Questions of fit between a minibinder and an IrrE-like protein

The starting design is a 71-residue minibinder that rests two helices and the following loop against an IrrE N-terminal-like domain-containing protein from Cytophagales. All structures here are modelled, and every verdict on binding is a prediction drawn from those models rather than a measurement.

Target sequence: MYKLLVFFLLISLLSCQSNSQPEPPQYNVPAEVEPFILAFRQEAQQRNKTVATNNLIVTFGTTLGEDVCGECIPGKTPRIVLNIDDFCWQKASQQERECLIFHELGHCLLNRAHKTDKFPNGAFISLMNPDNVTVYATCRYPIGDDECDKRPRRSYYIDELFDSSTPTPTWGK

Starting binder sequence: NPPSYDDLSDEQKNAIRLFGEDQKRDLAGLDPDSPEFRRRLAARAKFFMRRKQLPMDRFDAVLPELLEMQR

Co-folded model of the target and the binder:
């Protein structure tokens, strides 16, 4: 009798591995930002990358620097803060808005750090640069003969966002 | 010598002028002598200068020129 009780107790102890339950996902994104979250998922899917966006908070507010249009606060629920100054978002083009959101998602969802390297022609190699995230947008205030329509560069910068080994494009040589 | 506004190229100065003219329109509802106006213009000028890859050590020379344009 006692040998059967000891055997049942040992089996019960072997079943005492517990898994912690994950916290429920938290998602709160302004309606005007939602199209860019969708675009990010679509670009990831086209590149055979799986990216979960169901745990993400985006707010308009005060950034750490008044001269910064966006920031990522990493964590279990990543948070993006977009600068409330209308220069950063309300006056931005669709391409400027996409660049900003994709840059912050690069930090928050892809664990990308800033990358400051430039091609020989002076263009940033990465959307993850800290100085001008609008790398595939049109620009205002051209300097001399500066090429201000960078929209054809979009596919390269999104490729590099999802793969930091992306080859130098023809326009970057 | 300290970096100065006059060390910028004519093309760089023209871009600064175009930026300043836009801020005159965009911020027209604010008093240009107010602390809020100066704070917002300063932040926007840093955005502009970084985006255009202008030498940031010129910021202290560029900001007074931008403020004068607003008056």
């Amino acid at each position: 009798m006692y040998k059967l009780l000891v055997f049942f107790l040992l089996i019960s102890l072997l079943s005492c591995q517990s898994n912690s339950q994950p916290e429920p996902p938290q998602y709160n994104v302004p309606a005007e930002v939602e199209p860019f979250i969708l675009a990010f998922r679509q670009e990831a899917q086209q590149r055979n990358k799986t990216v979960a966006t169901n745990n993400l908070i985006v707010t308009f507010g005060t950034t750490l620097g008044e001269d910064v249009c966006g920031e990522c606060i990493p964590g279990k629920t990543p948070r993006i803060v977009l600068n409330i100054d209308d220069f950063c978002w309300q006056k931005a083009s669709q391409q400027e808005r996409e660049c900003l959101i994709f840059h912050e998602l690069g930090h928050c969802l892809l664990n990308r750090a800033h990358k400051t390297d430039k091609f020989p022609n002076g263009a940033f190699i990465s959307l993850m640069n800290p100085d001008n995230v609008t790398v595939y947008a049109t620009c205002r205030y051209p300097i001399g003969d500066d090429e201000c329509d960078k929209r054809p560069r979009r596919s390269y910068y999104i490729d590099e966002l999802f793969d930091s080994s992306t080859p130098t494009p023809t326009w970057g040589k | 010598n300290p970096p100065s506004y006059d060390d910028l190229s004519d093309e760089q100065k023209n871009a600064i002028r175009l930026f300043g003219e836009d801020q005159k329109r965009d911020l027209a509802g604010l008093d240009p002598d107010s602390p809020e106006f100066r704070r917002r213009l300063a932040a926007r000028a840093k955005f502009f200068m970084r985006r255009k890859q202008l030498p940031m050590d010129r910021f202290d020379a560029v900001l007074p020129e931008l403020l004068e344009m607003q008056r």

The binder's first helix lies along the target's Y141 to G144 loop and reaches its helical residues F87 and K91. The second helix, rich in arginine, faces the target's acidic E66, D67, D85 and D86. Each mutant is made from, and compared with, the best design so far.

Binder A15, in the first helix, nestles against target Y141 and I143. What happens to binding with A15L?

Prediction: Binding decreases. Leucine keeps I143 but loses Y141, and binder Q12 and K52 both lose touch with I143. The larger side chain probably crowds a spot where alanine lets the target loop come close.

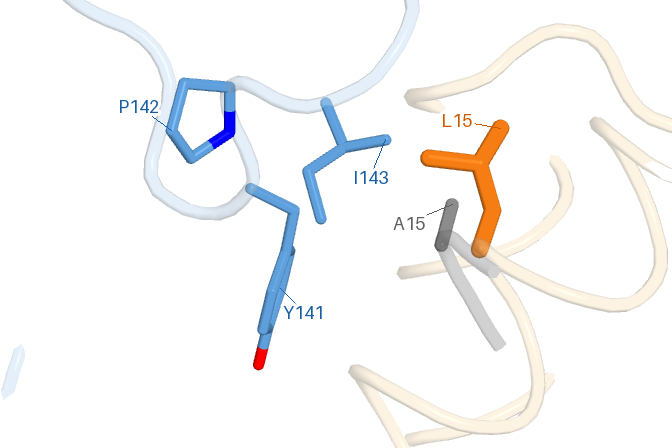
A15L beside target Y141, P142 and I143, with the old side chain gray, the new one orange and target residues blue. In every panel, a dashed line is a polar contact in that particular model; the text counts only contacts that most of the models share.

On the binder's second helix, R40 forms a salt bridge with target D85, while R51 pairs with target E96 and touches N132 and T134. With A15 changed too, does A15M+R40E+R51K make a weaker binder?

Prediction: Yes, far weaker. No reliable bound arrangement emerges. Glutamate may repel D85 and methionine may crowd the loop, but their effects cannot be separated from that of R51K.

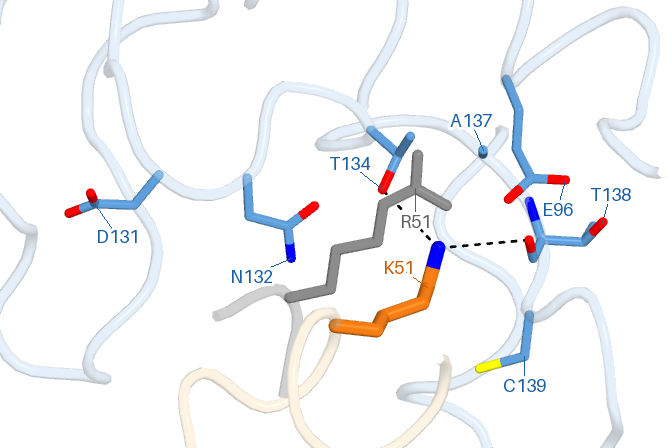
R51K with target E96, N132 and T134.

Binder R44, in the second helix, forms salt bridges with target D85 and D86 and leans on F87. Could R44M cost the binder some grip?

Prediction: Yes, the grip loosens greatly, and the binder's placement becomes uncertain. Methionine offers a long nonpolar chain but no charge, which suggests that this acidic patch needs a positive partner.

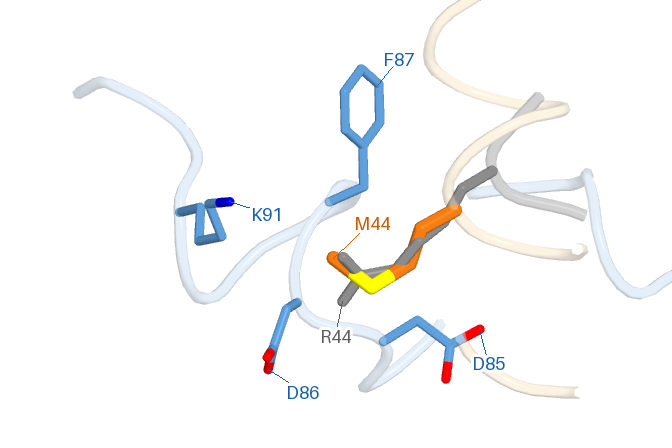
R44M with target D85, D86, F87 and K91.

Binder F19, in the first helix, touches the rings of target F87 and Y141. Does F19N sacrifice binding strength?

Prediction: Yes, a great deal, and the model finds no convincing complex. Small, polar asparagine is probably a poor cover for this aromatic surface.

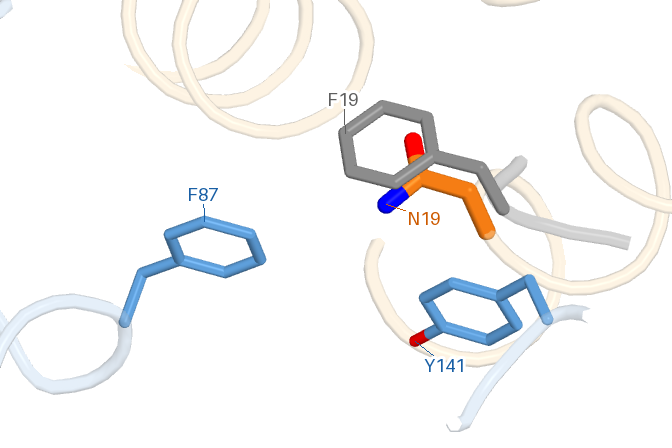
F19N with target F87 and Y141.

In the binder's first helix, E11 touches target I143 and G144, and D22 hydrogen-bonds to target Y141. The binder's loop residue Q53 hydrogen-bonds to target K118 and rests on F124. Is E11I+D22A+Q53E enhancing, neutral or detrimental for affinity?

Prediction: Detrimental. I11 only grazes I143, A22 touches Y141 without the hydrogen bond, and E53 has no lasting partner. Binder Q23 now bonds to Y141, apparently too little compensation, though no single mutation can be blamed.

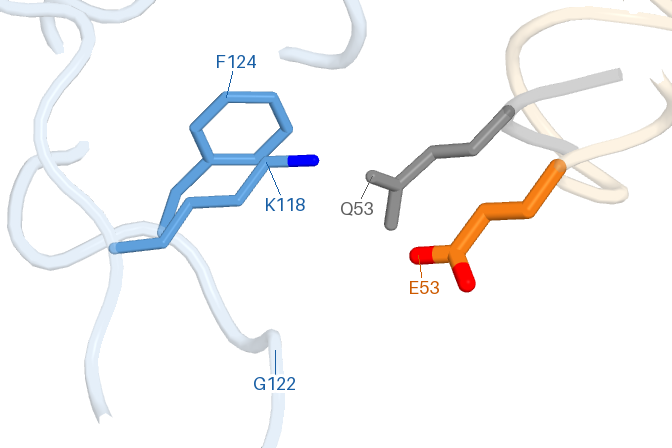
Q53E with target K118, G122 and F124.

Binder Q12 touches target I143 and binder D26 pairs with target K91, both from the first helix. From the second, F47 lies against target D67, C69 and F87. Which way, if any, does Q12Y+D26H+F47D move affinity?

Prediction: Sharply down, with no trustworthy pose. Aspartate at 47 would put a negative charge beside D67 and remove nonpolar contact, a plausible cause that this triple mutant does not isolate.

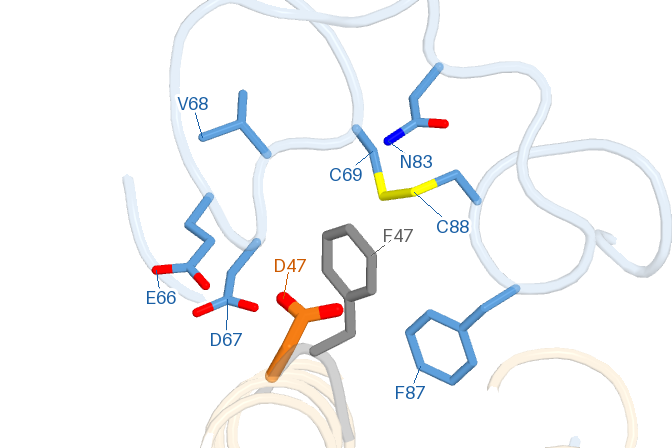
F47D with target E66, D67, C69 and F87.

Binder F19 still sits against target F87 and Y141. What does F19M do to binding?

Prediction: Binding increases, and this becomes the best design so far. Methionine keeps Y141 but loses F87, and binder K52 loses its salt bridge to target D146. Unlike asparagine, methionine preserves nonpolar bulk, but the contacts do not explain the gain.

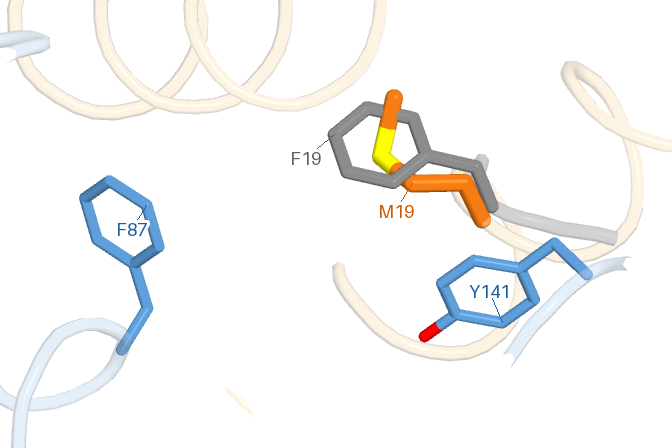
F19M with target F87 and Y141.

Binder D26 pairs with target K91, second-helix A43 touches target E66, and F47 meets target D67, C69 and F87. Is the binder weaker with D26N+A43I+F47Y?

Prediction: Yes, much weaker. The binder shifts: N26 hardly reaches K91, I43 meets target V68 and D85, and Y47 retains only F87. Added bulk on the second helix may displace it, and the lost charge pair may also matter.

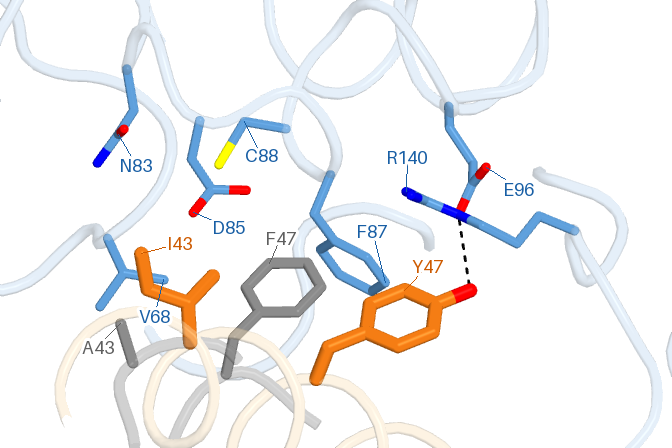
F47Y and A43I with target V68, D85 and F87.

Binder R39, in the second helix, lies against target E66 and forms a salt bridge with it. Could R39P loosen the grip?

Prediction: Yes, severely, and the binder cannot be placed with confidence. Proline removes the charge and lacks the backbone NH used in helical hydrogen bonding, so both the contact and the helix may suffer.

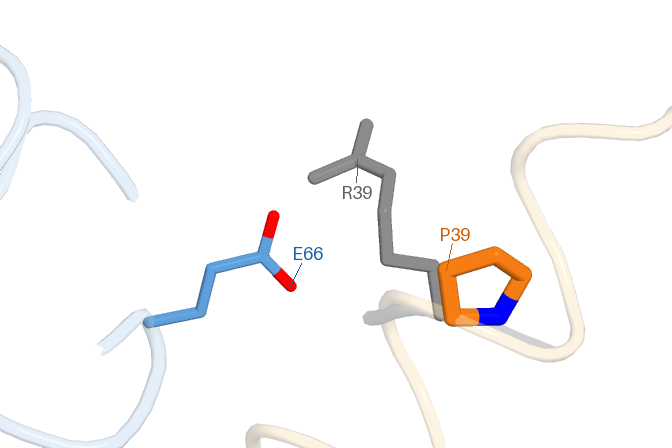
R39P laid onto the earlier design's pose, with target E66.

Binder R51, late in the second helix, pairs with target E96, touches T134 and N132, and has a backbone hydrogen bond with the latter. Does R51Q give up binding strength?

Prediction: No, strength improves, and R51Q joins F19M in the best design so far. Glutamine keeps the N132 contacts and trades the salt bridge for a hydrogen bond to T134. A shorter, neutral side chain may fit more comfortably here, near the target's positive R140.

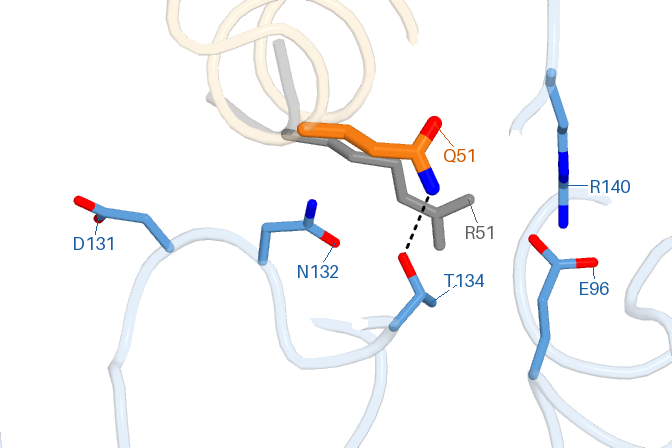
R51Q with target E96, N132, T134 and R140.

Binder F47 now touches target C69 and F87. Is the effect of F47I on affinity enhancing, neutral or detrimental?

Prediction: Neutral, so it is not carried forward. Isoleucine holds both contacts and adds target D67. Binder M19 and Q23 reach F87, while Q51 loses its bond to target T134. A nonpolar side chain seems sufficient here without a ring.

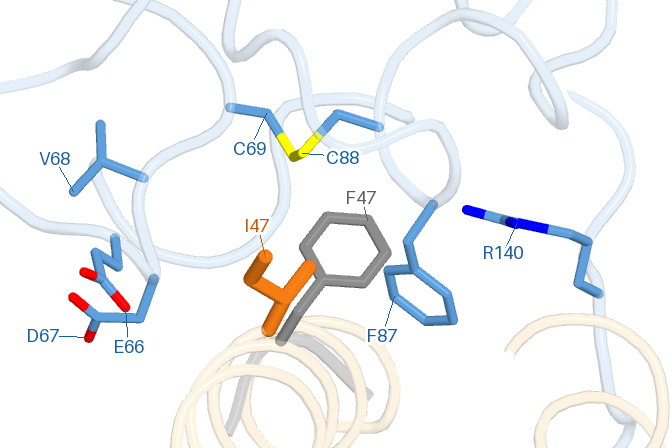
F47I with target D67, C69 and F87.

Binder R40 pairs with target D85, A43 touches target E66 and D67, and F47 meets target C69 and F87. Does R40K+A43I+F47Y raise affinity, reduce it or leave it alone?

Prediction: It greatly reduces affinity. K40 keeps the salt bridge, I43 meets target E66, D85 and F87, and Y47 leaves C69, reaching target R140 and Y141 and hydrogen-bonding to E96. The binder shifts, bringing its R44 near the like charge of target K91. Both mutants containing A43I+F47Y move the binder, which casts suspicion on that pair.

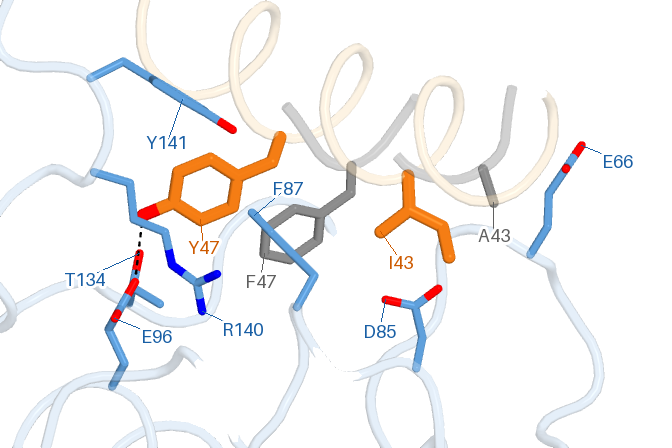
F47Y and A43I with target E66, D85, F87, E96, R140 and Y141.

Binder E11 rests against target G144. How does binding respond to E11G?

Prediction: Binding stays about the same, and the best design so far stands. Glycine just brushes target I143 and G144, while binder Q53 gains a hydrogen bond to the backbone of target G122. The glutamate side chain apparently contributes little.

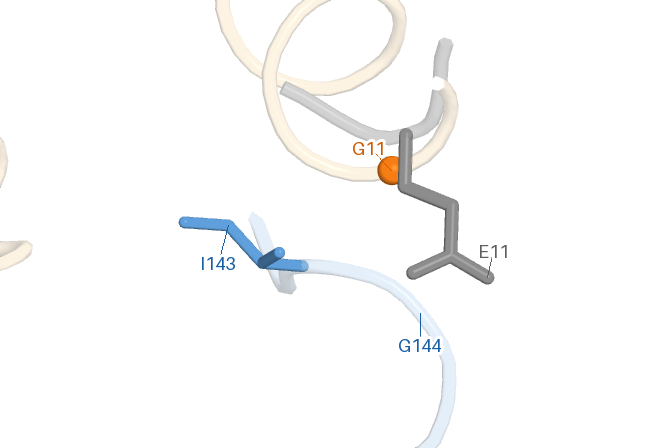
E11G with target I143 and G144.

Binder M19 touches target Y141, R44 engages target D85, D86 and F87, and F47 meets target C69 and F87. Would M19I+R44N+F47W make a weaker binder?

Prediction: Yes, far weaker. I19 keeps Y141 and W47 adds target R140, but N44 retains only F87, and binder R39 leaves target E66 for D85. Losing the charge at 44 is a likely contributor, given R44M, though the other mutations may share the blame.

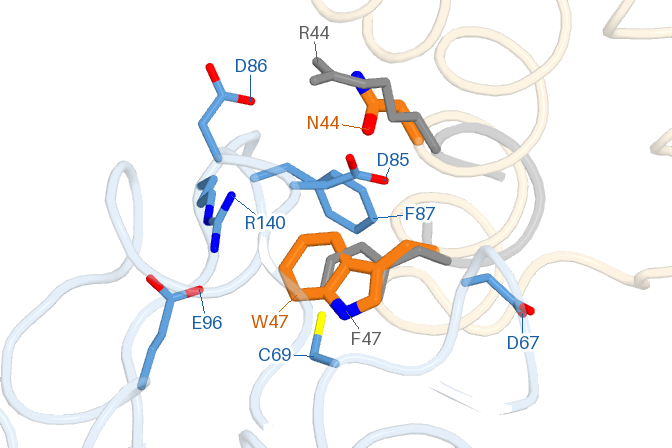
F47W and R44N with target C69, D85, D86, F87 and R140.

Binder E11 touches target G144, M19 touches target Y141, and F47 meets target C69 and F87. Could E11G+M19F+F47I cost some grip?

Prediction: No, the grip tightens, and all three mutations enter the best design so far. G11 skims the target loop, the restored F19 spans F87 and Y141, and I47 adds target D67. Binder R44 gains close contact with target D85, and Q53 bonds to target D131. E11G and F47I are each neutral alone, and methionine outranks phenylalanine at 19 in the starting design, so the gain seems to depend on context. Perhaps the smaller I47 leaves F19 more room beside F87.

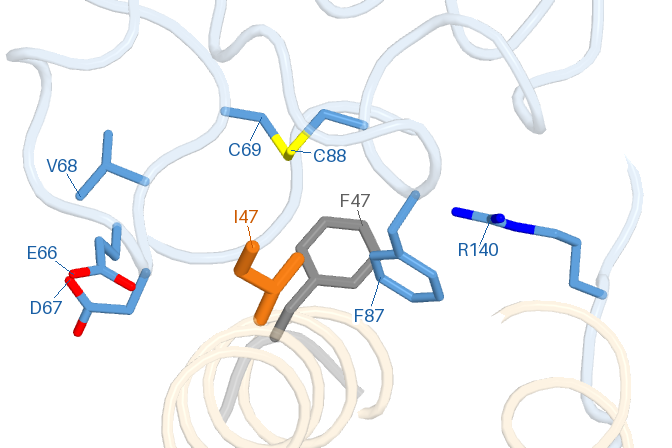
F47I with target D67, V68, C69 and F87.

Binder G11 makes only glancing contact with target P142, I143 and G144. Does G11D sacrifice binding strength?

Prediction: No, strength is roughly preserved, and glycine stays. Aspartate settles against I143 and G144, while binder A15 loses target Y141. Position 11 again looks tolerant.

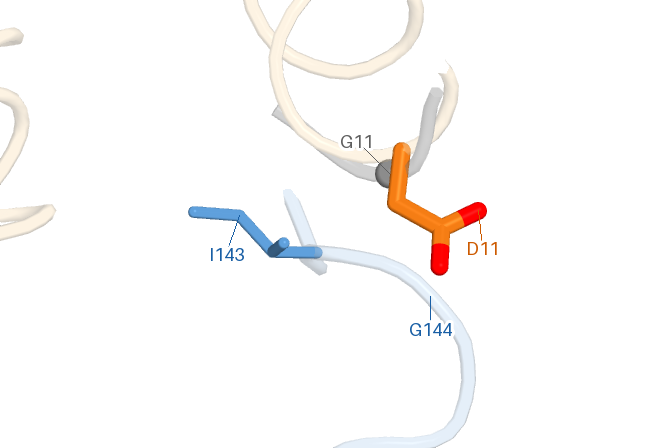
G11D with target I143 and G144.

Binder R40 forms its salt bridge with target D85. Is R40K alone enhancing, neutral or detrimental?

Prediction: Neutral, and arginine is retained. Lysine makes the same salt bridge, suggesting that charge matters more than shape here.

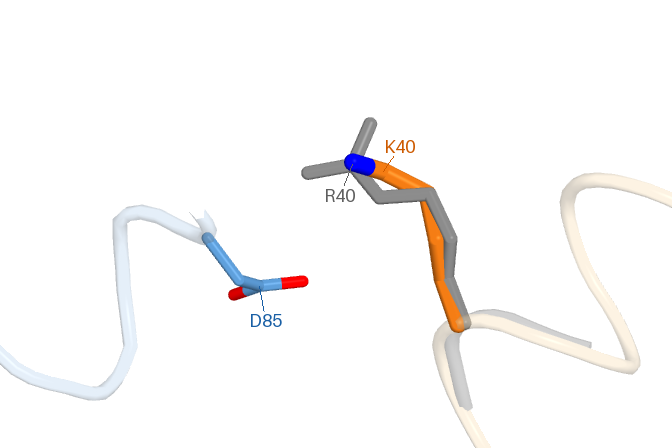
R40K with target D85.

Binder K52, at the end of the second helix, hydrogen-bonds to the backbone of target Y141 and touches I143. Is K52F affinity-enhancing, affinity-reducing or affinity-neutral?

Prediction: Affinity-neutral, so lysine stays. The ring lies against target R140 and Y141. Binder Q51 gains hydrogen bonds to target E96 and N132, while Q53 loses those to target K118 and D131. The gains and losses may simply cancel.

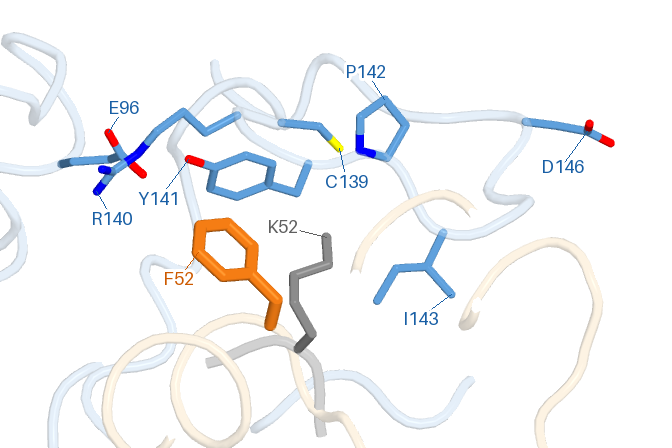
K52F with target R140, Y141 and I143.

The best design overall is the starting binder with E11G+F47I+R51Q, position 19 having returned to phenylalanine. It is predicted to bind far better than the start, with a confidently modelled interface.

Final binder sequence: NPPSYDDLSDGQKNAIRLFGEDQKRDLAGLDPDSPEFRRRLAARAKIFMRQKQLPMDRFDAVLPELLEMQR

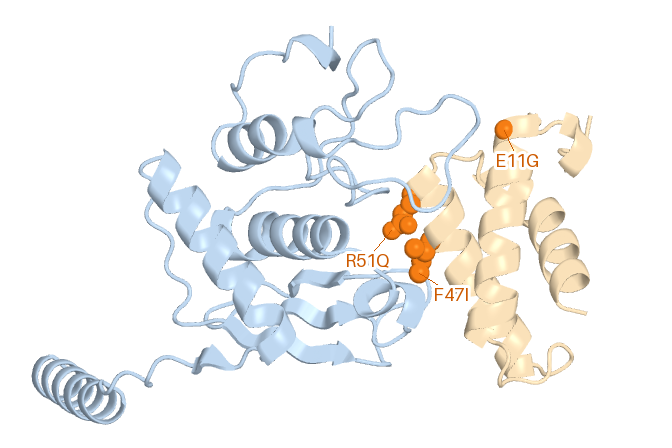
The whole final complex, with the target pale blue, the binder pale orange and the side chains that differ from the start as orange spheres.

What does this target want from a binder? The predictions favor a closely fitted nonpolar surface over target F87, Y141 and I143. On the binder, that means a small alanine at 15, phenylalanine or methionine at 19, and isoleucine or phenylalanine at 47, with F19 and I47 together in the best design. They also favor positive side chains facing the target's acidic patch: binder R39 against E66, and R44 plus arginine or lysine at 40 against D85. At binder position 51, neutral glutamine is preferred to arginine.

The best model also keeps polar links from binder D22, D26, R50 and Q53 to target Y141, K91, D67 and K118 respectively, though none is tested alone. Binder position 11 accepts glycine or an acidic residue, and 52 accepts lysine or phenylalanine.

The predictions argue against extra bulk at binder position 15, a small polar residue at 19, proline at 39 and loss of the charge at 44. On the less direct evidence of combined mutations, they also disfavor acidic residues at 40 or 47, tyrosine or tryptophan at 47, and isoleucine at 43.